Engineer: The target is a Knr4/Smi1-like domain-containing protein from Bacillota: MSKIVTWKNSNGKLLGNEIVDAEKQLNVKFPQDYIEVVSENDGGYPHPNKFKFNDKEEVFNNLISFKEDDYSNIFEVLEDVFDRIVKGVIPIAEDPFGNLICFDFRDKKVPNVIFWNHEVADKDSEKSILFICETFTELLNMLY

The starting minibinder is: NKVPEEDLTIIGFKKAMKKVKRRLERGEITVEEALEEISNYFEQLEEYFLKNNLDPEDLQMVFYELARFKWMIPDHVKRFRRRQAAKKEKNQ

Predicted starting complex, target first:
Amino acid sequence: MSKIVTWKNSNGKLLGNEIVDAEKQLNVKFPQDYIEVVSENDGGYPHPNKFKFNDKEEVFNNLISFKEDDYSNIFEVLEDVFDRIVKGVIPIAEDPFGNLICFDFRDKKVPNVIFWNHEVADKDSEKSILFICETFTELLNMLY
Amino acid sequence: NKVPEEDLTIIGFKKAMKKVKRRLERGEITVEEALEEISNYFEQLEEYFLKNNLDPEDLQMVFYELARFKWMIPDHVKRFRRRQAAKKEKNQ
Repeated sequence: MSKIVTWKNSNGKLLGNEIVDAEKQLNVKFPQDYIEVVSENDGGYPHPNKFKFNDKEEVFNNLISFKEDDYSNIFEVLEDVFDRIVKGVIPIAEDPFGNLICFDFRDKKVPNVIFWNHEVADKDSEKSILFICETFTELLNMLY
Repeated sequence: NKVPEEDLTIIGFKKAMKKVKRRLERGEITVEEALEEISNYFEQLEEYFLKNNLDPEDLQMVFYELARFKWMIPDHVKRFRRRQAAKKEKNQ
């Protein structure tokens, strides 16, 4: 089973249709394992929060939020990066440096998890996307 | 200038960042004013955490948010202004 992750400073449980509405607007269906976590821990900060990626230590800073008044809500994030992020790549978490952890829905209904490098995206959008793992649960199991 | 005690949380800090970002986009404040306002908020939050022996990991989270805000806001303004200029060109 997965590692135990403690979520801190979240917006709490989502009580409305925020996720379903986002799915409709973005034309995607989020995986159930992600929905179960984010619906209880919207915008939360995980502990532990580090993982290894490309022989470097990376930080899962916080979940992107579905609440309109959160600084890191999904539509605010998408508006900030829409000209540098390919269609079908949907942000789900942030690091401290402006990079994103995303679901990659390109040509598939069940997304994998990728890293979007904001500095690379300015110069070469194709190289901005690097594979992390297959599922959100796998990502959480990588945290230490 | 003084943040109410009930707002001295990471959630309150993030709400303040969003409000300041909107005021910056609307041209109501400068980048320098935005950074100063958020830094002042952080100083009050830091003081509150230290006085009340609150969890230093929570203060670290707020510090990461401050650092990210300081790094990203100047570039955000430049991109936002370019997007607004492009929209005006299309409407003419």

Analyst: Every structure and binding effect here is computed, not measured.

Engineer: What does Ile10Glu/Glu57Gln/Ile73Leu/Arg83Ala do to the binder?

Analyst: Ile10 rests against the target's Asn9 and Tyr45, and Arg83 against its Phe82; the other two make little contact. The variant ranks far lower. It has no reliable predicted placement, so contacts cannot explain why.

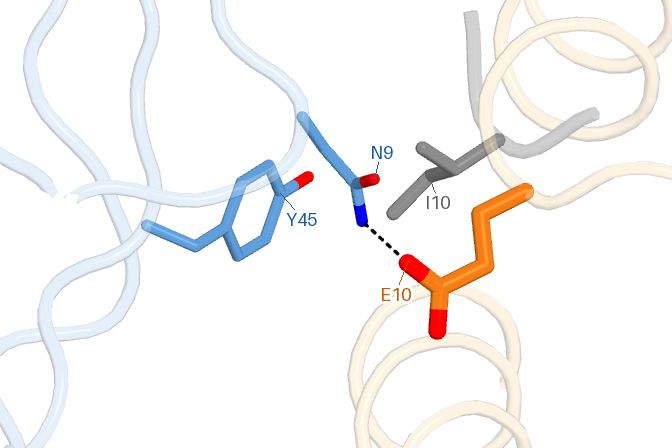
Ile10Glu beside target Asn9 and Tyr45, with the old side chain gray, the new orange and target residues blue. Throughout, dashed lines are the polar contacts of just the one model drawn; some don't hold up in repeat predictions, and the text doesn't count them.

Engineer: And Lys21Gln?

Analyst: Lys21, in helix 1, lies against target Tyr71 and forms salt bridges with Glu76 and Asp80. Predicted affinity decreases. Glutamine keeps the ring contact and hydrogen-bonds to Glu76, but this acidic patch probably prefers a positive charge.

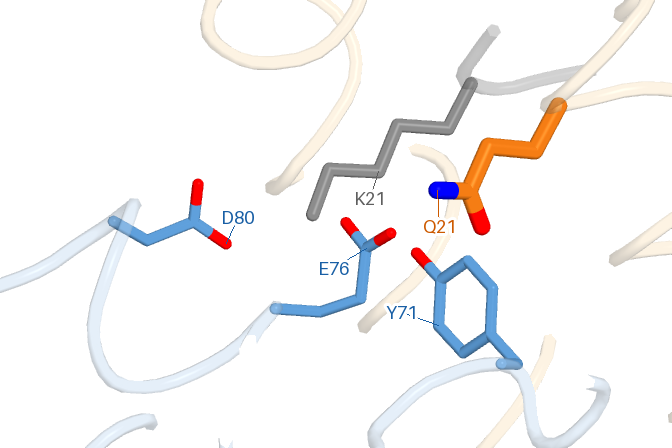
Lys21Gln beside target Tyr71, Glu76 and Asp80.

Engineer: What about Glu25Lys/Glu65Asp/Arg68Ala/Arg79Ala?

Analyst: Glu25 sits near target Glu76, Glu65 bonds to target Tyr45 and Asn61, and the arginines pair with target Glu94 and Asp122, respectively. This step comes out behind in the prediction. Lys25 gains salt bridges and Asp65 keeps its bonds, but losing the arginines' pairings may outweigh that.

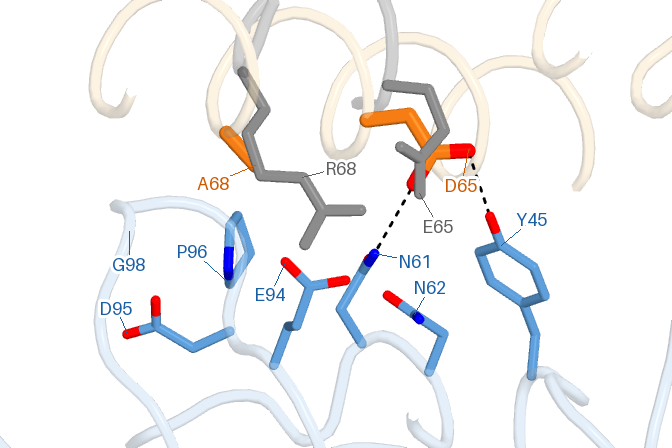
Arg68Ala/Glu65Asp near target Tyr45, Asn61, Glu94 and Pro96.

Engineer: How does Lys14Leu fare?

Analyst: Lys14, in helix 1, hydrogen-bonds to target Tyr45, pairs with Asp70 and touches Tyr71. The swap is predicted to weaken binding greatly. Leucine merely touches Tyr45 and the binder shifts, suggesting that the polar contacts anchor it.

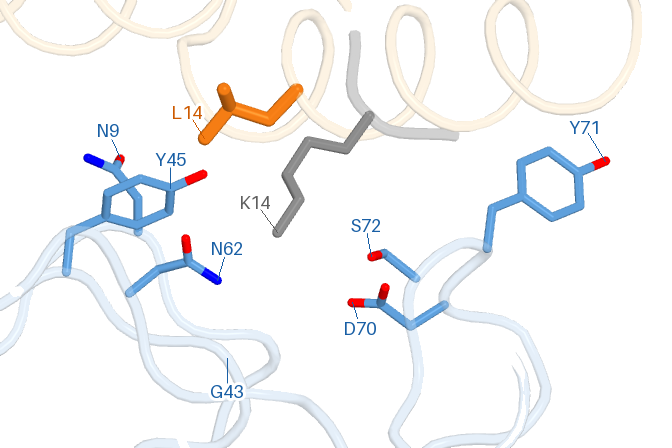
Lys14Leu near target Tyr45, Asp70 and Tyr71.

Engineer: And Ile10Gln/Glu65Gln/Arg68Asn/Arg79Ala?

Analyst: Ile10 and Glu65 meet target Tyr45, while the arginines pair with target Glu94 and Asp122. It ranks lower. The new amides all form hydrogen bonds, but these apparently cannot replace the lost salt bridges and packing against Tyr45.

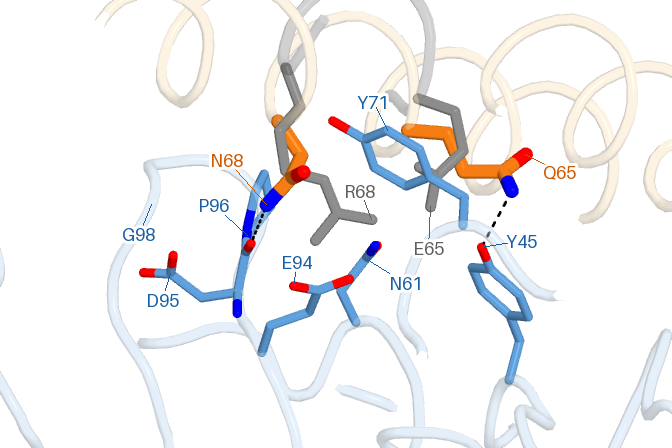
Arg68Asn/Glu65Gln near target Tyr45, Glu94, Asp95 and Pro96.

Engineer: What happens with Arg83Tyr?

Analyst: Arg83, in helix 4, leans on target Phe82. Predicted affinity increases, and this becomes the parent sequence. Tyrosine covers target Glu79 as well as Phe82, plausibly because its ring offers a broader surface. Binder Arg82 also gains a salt bridge to target Asp83.

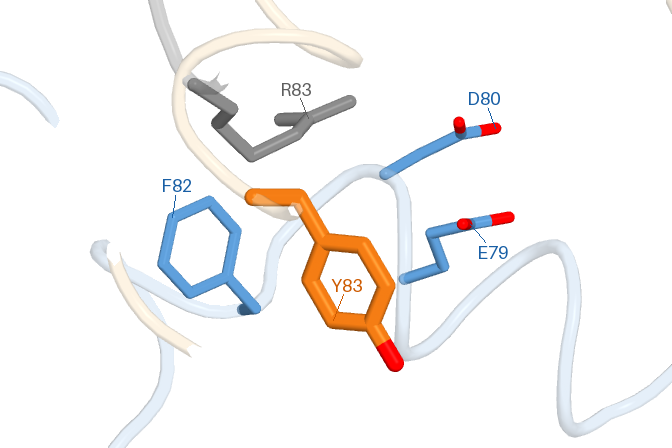
Arg83Tyr beside target Glu79, Asp80 and Phe82.

Engineer: And Lys14Arg/Trp71Lys?

Analyst: Lys14 contacts target Tyr45, Asp70, Tyr71 and Ser72; the binder's Trp71 touches target His118. The pair ranks higher and joins the parent sequence. Arg14 keeps the Tyr45 and Asp70 links and bonds to the backbone of target Gly43, while Lys71 finds no lasting partner. Arginine's extra hydrogen-bond donors may help, though neither swap is tested alone.

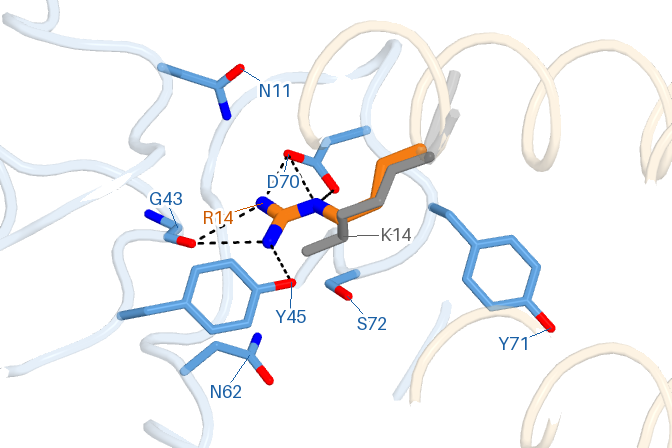
Lys14Arg near target Gly43, Tyr45 and Asp70.

Engineer: What about Ile11Ala/Arg14Lys/Asp58Glu/Phe80Trp?

Analyst: On the target, Ile11 covers the Asn9 to Asn11 loop, Arg14 holds Gly43, Tyr45 and Asp70, Asp58 bonds to Lys8 and Asn9, and Phe80 meets Glu79. The variant comes out far behind in the prediction. Trp80 gains a hydrogen bond, but the loop packing, Gly43 bond and Asp58's salt bridge go, and any of these could matter.

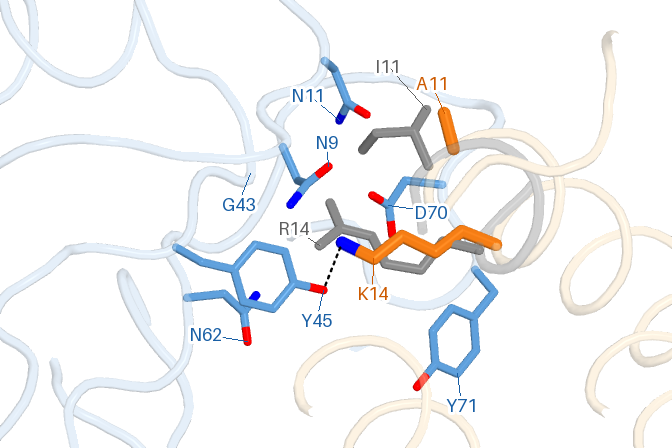
Arg14Lys/Ile11Ala near target Asn11, Gly43, Tyr45 and Asp70.

Engineer: How about Lys21Phe?

Analyst: Lys21 still contacts target Tyr71, Glu76 and Asp80. The swap is predicted to weaken binding. Phenylalanine retains only Tyr71, suggesting that packing cannot substitute for charge here.

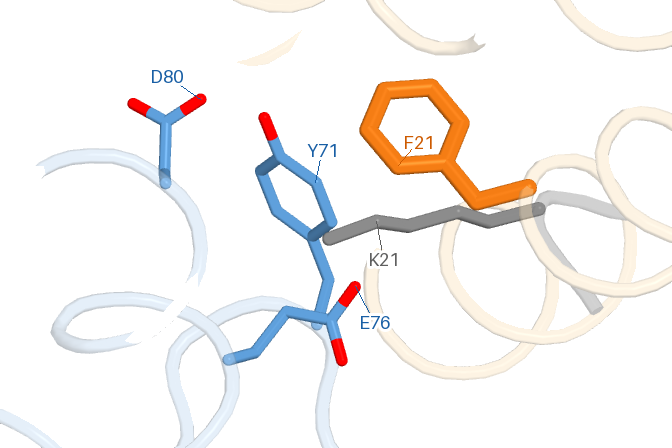
Lys21Phe beside target Tyr71, Glu76 and Asp80.

Engineer: And Ile11Val/Met17Asn/Glu65His/Met72Leu?

Analyst: Ile11 covers the target's Asn9 loop, both methionines touch its Tyr71, and Glu65 bonds to its Tyr45. Predicted affinity decreases sharply. Asn17 and His65 keep those contacts, but Val11 and Leu72 only graze the target, so looser packing may contribute.

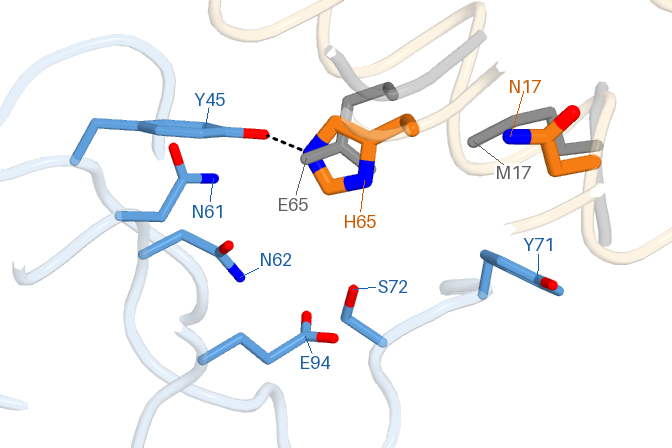
Glu65His/Met17Asn near target Tyr45, Asn61 and Tyr71.

Engineer: What does Ala86Glu do?

Analyst: Ala86, in helix 4, touches target Phe82. The ranking is essentially unchanged, and the parent sequence stays. Glutamate makes the same contact, with no evident partner for its charge.

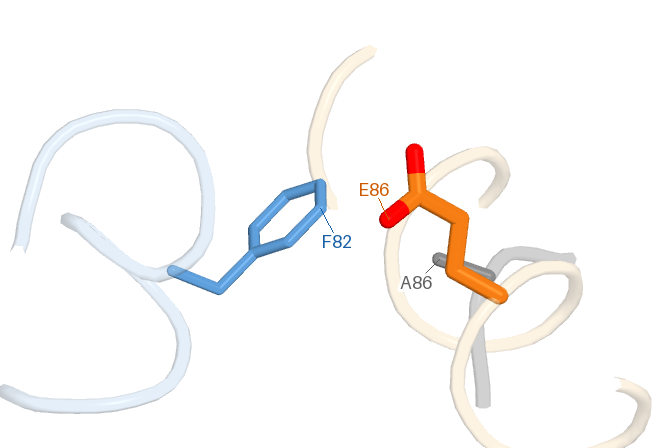
Ala86Glu beside target Phe82.

Engineer: And Tyr83Phe?

Analyst: Tyr83 lies against target Glu79 and Phe82. This step ranks about level, so tyrosine remains. Phenylalanine keeps both contacts, implying that the hydroxyl is dispensable.

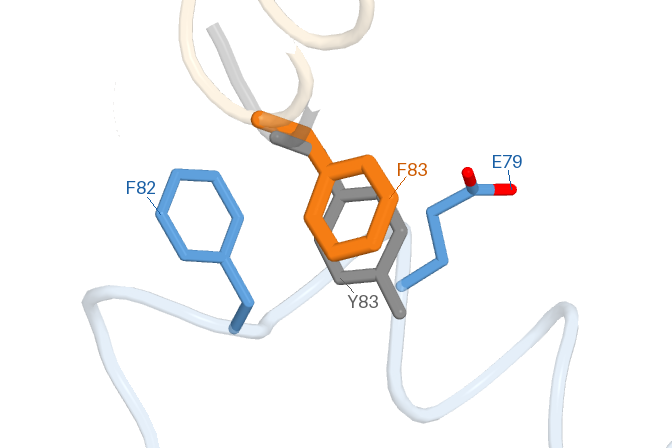
Tyr83Phe beside target Glu79 and Phe82.

Engineer: What about Tyr83Leu?

Analyst: It replaces the same ring against target Glu79 and Phe82, and ranks far lower. Leucine reaches only Phe82, and binder Ala86 loses its contact there. A broad aromatic face seems to matter more than hydrophobicity alone.

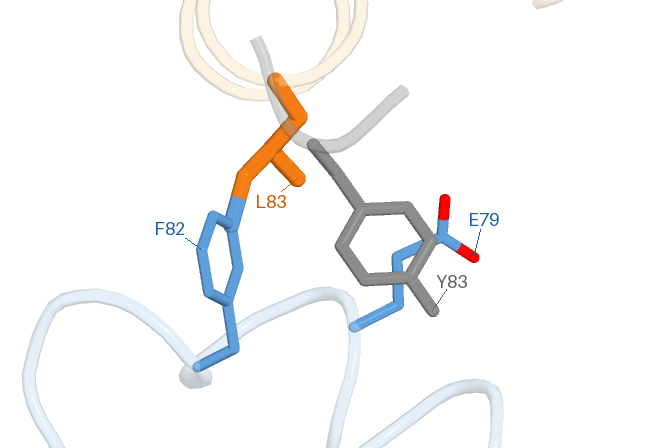
Tyr83Leu beside target Glu79 and Phe82.

Engineer: How does Ile10Leu compare?

Analyst: Ile10, in helix 1, sits against target Asn9 and Tyr45. Predicted affinity holds about steady, and the swap is not kept. Leucine touches both, so the exact branching appears unimportant.

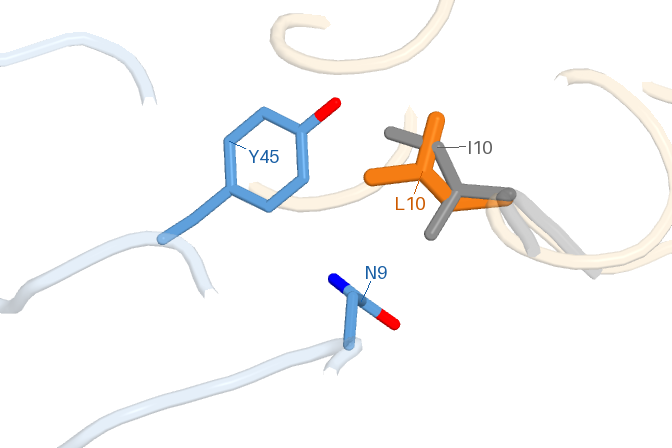
Ile10Leu beside target Asn9 and Tyr45.

Engineer: And Ile10Val/Ile11Leu/Glu65Asp/Arg68His?

Analyst: The isoleucines meet the target's Asn9 loop. In helix 3, Glu65 bonds to target Tyr45, and Arg68 engages target Asn62 and Glu94 through Pro96. This comes out ahead in the prediction and becomes the parent sequence. Val10 and Leu11 still touch Asn9, Asp65 bonds to target Tyr45 and Asn61, and His68 bonds to target Tyr71 and Glu94 while lying against Pro96. Compact polar residues may fit well here, but no swap can take sole credit.

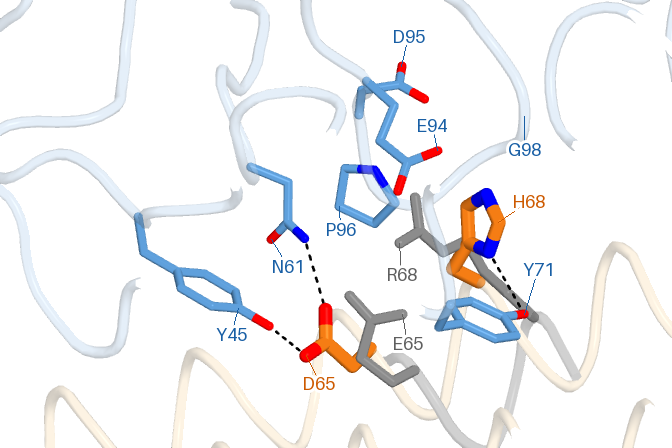
Arg68His/Glu65Asp near target Tyr45, Asn61, Tyr71, Glu94 and Pro96.

Engineer: What happens with Val10Tyr/Glu57Ser/Phe69Tyr/Tyr83Gly?

Analyst: On the target, Val10 meets Asn9 and Tyr45, Glu57 holds Lys8 and His47, Phe69 touches Tyr71, and Tyr83 covers Glu79 and Phe82. The variant ranks much lower. Tyr10 adds a bond to Tyr45, but Ser57 and Gly83 scarcely reach the target. Losing the ring at 83 probably contributes, as with leucine.

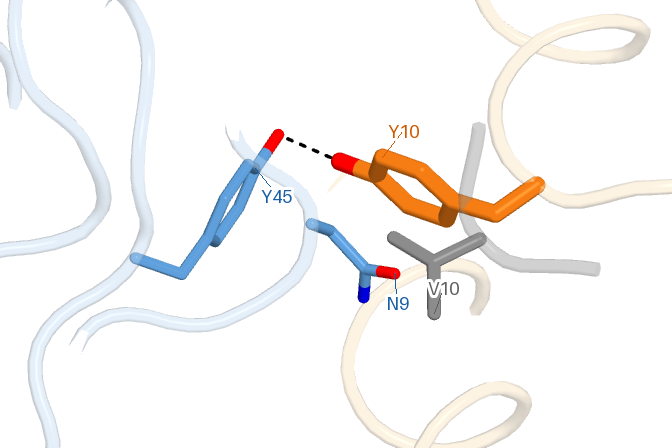
Val10Tyr beside target Asn9 and Tyr45.

Engineer: And Arg14Ile/Met61Tyr?

Analyst: Arg14 bonds to target Tyr45, Ser72 and Asp70, while Met61 rests on target Lys8 and Tyr45. Predicted affinity decreases steeply. Both replacements touch Tyr45, but the arginine's polar links vanish and the binder moves. The resemblance to Lys14Leu points to position 14, though Tyr61 may contribute.

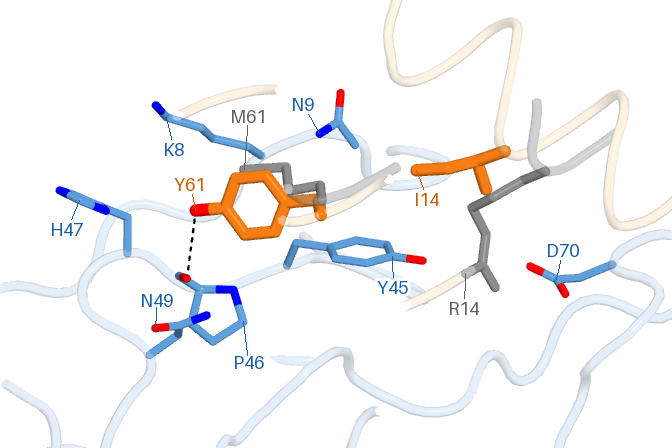
Arg14Ile/Met61Tyr near target Lys8, Asn9, Tyr45 and Asp70.

Engineer: What about Lys21His?

Analyst: Lys21 lies along target Tyr71 and pairs with Glu76. The swap ranks lower. Histidine keeps only the ring contact, probably because it is shorter and mostly uncharged.

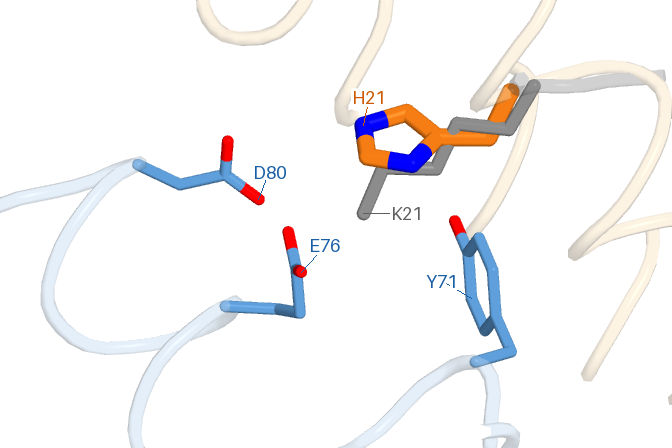
Lys21His beside target Tyr71, Glu76 and Asp80.

Engineer: Which design is best overall?

Analyst: The one carrying Ile10Val/Ile11Leu/Lys14Arg/Glu65Asp/Arg68His/Trp71Lys/Arg83Tyr ranks far higher than the start and has a confidently predicted interface: NKVPEEDLTVLGFRKAMKKVKRRLERGEITVEEALEEISNYFEQLEEYFLKNNLDPEDLQMVFYDLAHFKKMIPDHVKRFRRYQAAKKEKNQ

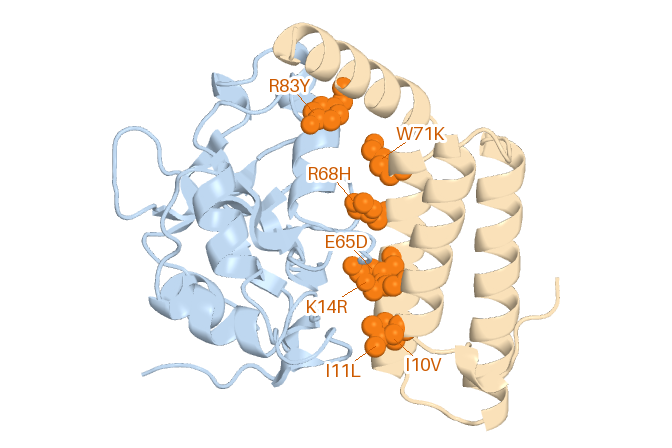
The final complex, with the target pale blue, the binder pale orange and changed side chains as orange spheres.

Engineer: What does this target want from a binder?

Analyst: In helix 1, the predictions favor long, positive side chains: arginine or lysine at 14 for target Asp70 and Tyr45, and lysine at 21 for target Glu76. Aliphatic residues at 10 and 11 cover the target's Asn9.

In helix 3, they favor acids at 57 and 58 facing target Lys8, and hydrogen-bonding residues at 65 and 68, with aspartate and histidine in the best combination. Binder Met61 rests against target Tyr45, and binder Met17 and Phe69 against target Tyr71. In helix 4, they favor tyrosine or phenylalanine at 83, against target Glu79 and Phe82.

They disfavor aliphatic residues at 14, neutral ones at 21 and losing the ring at 83. Less certainly, since these come only in combinations, they also disfavor small residues at 11 and alanine or asparagine at 68.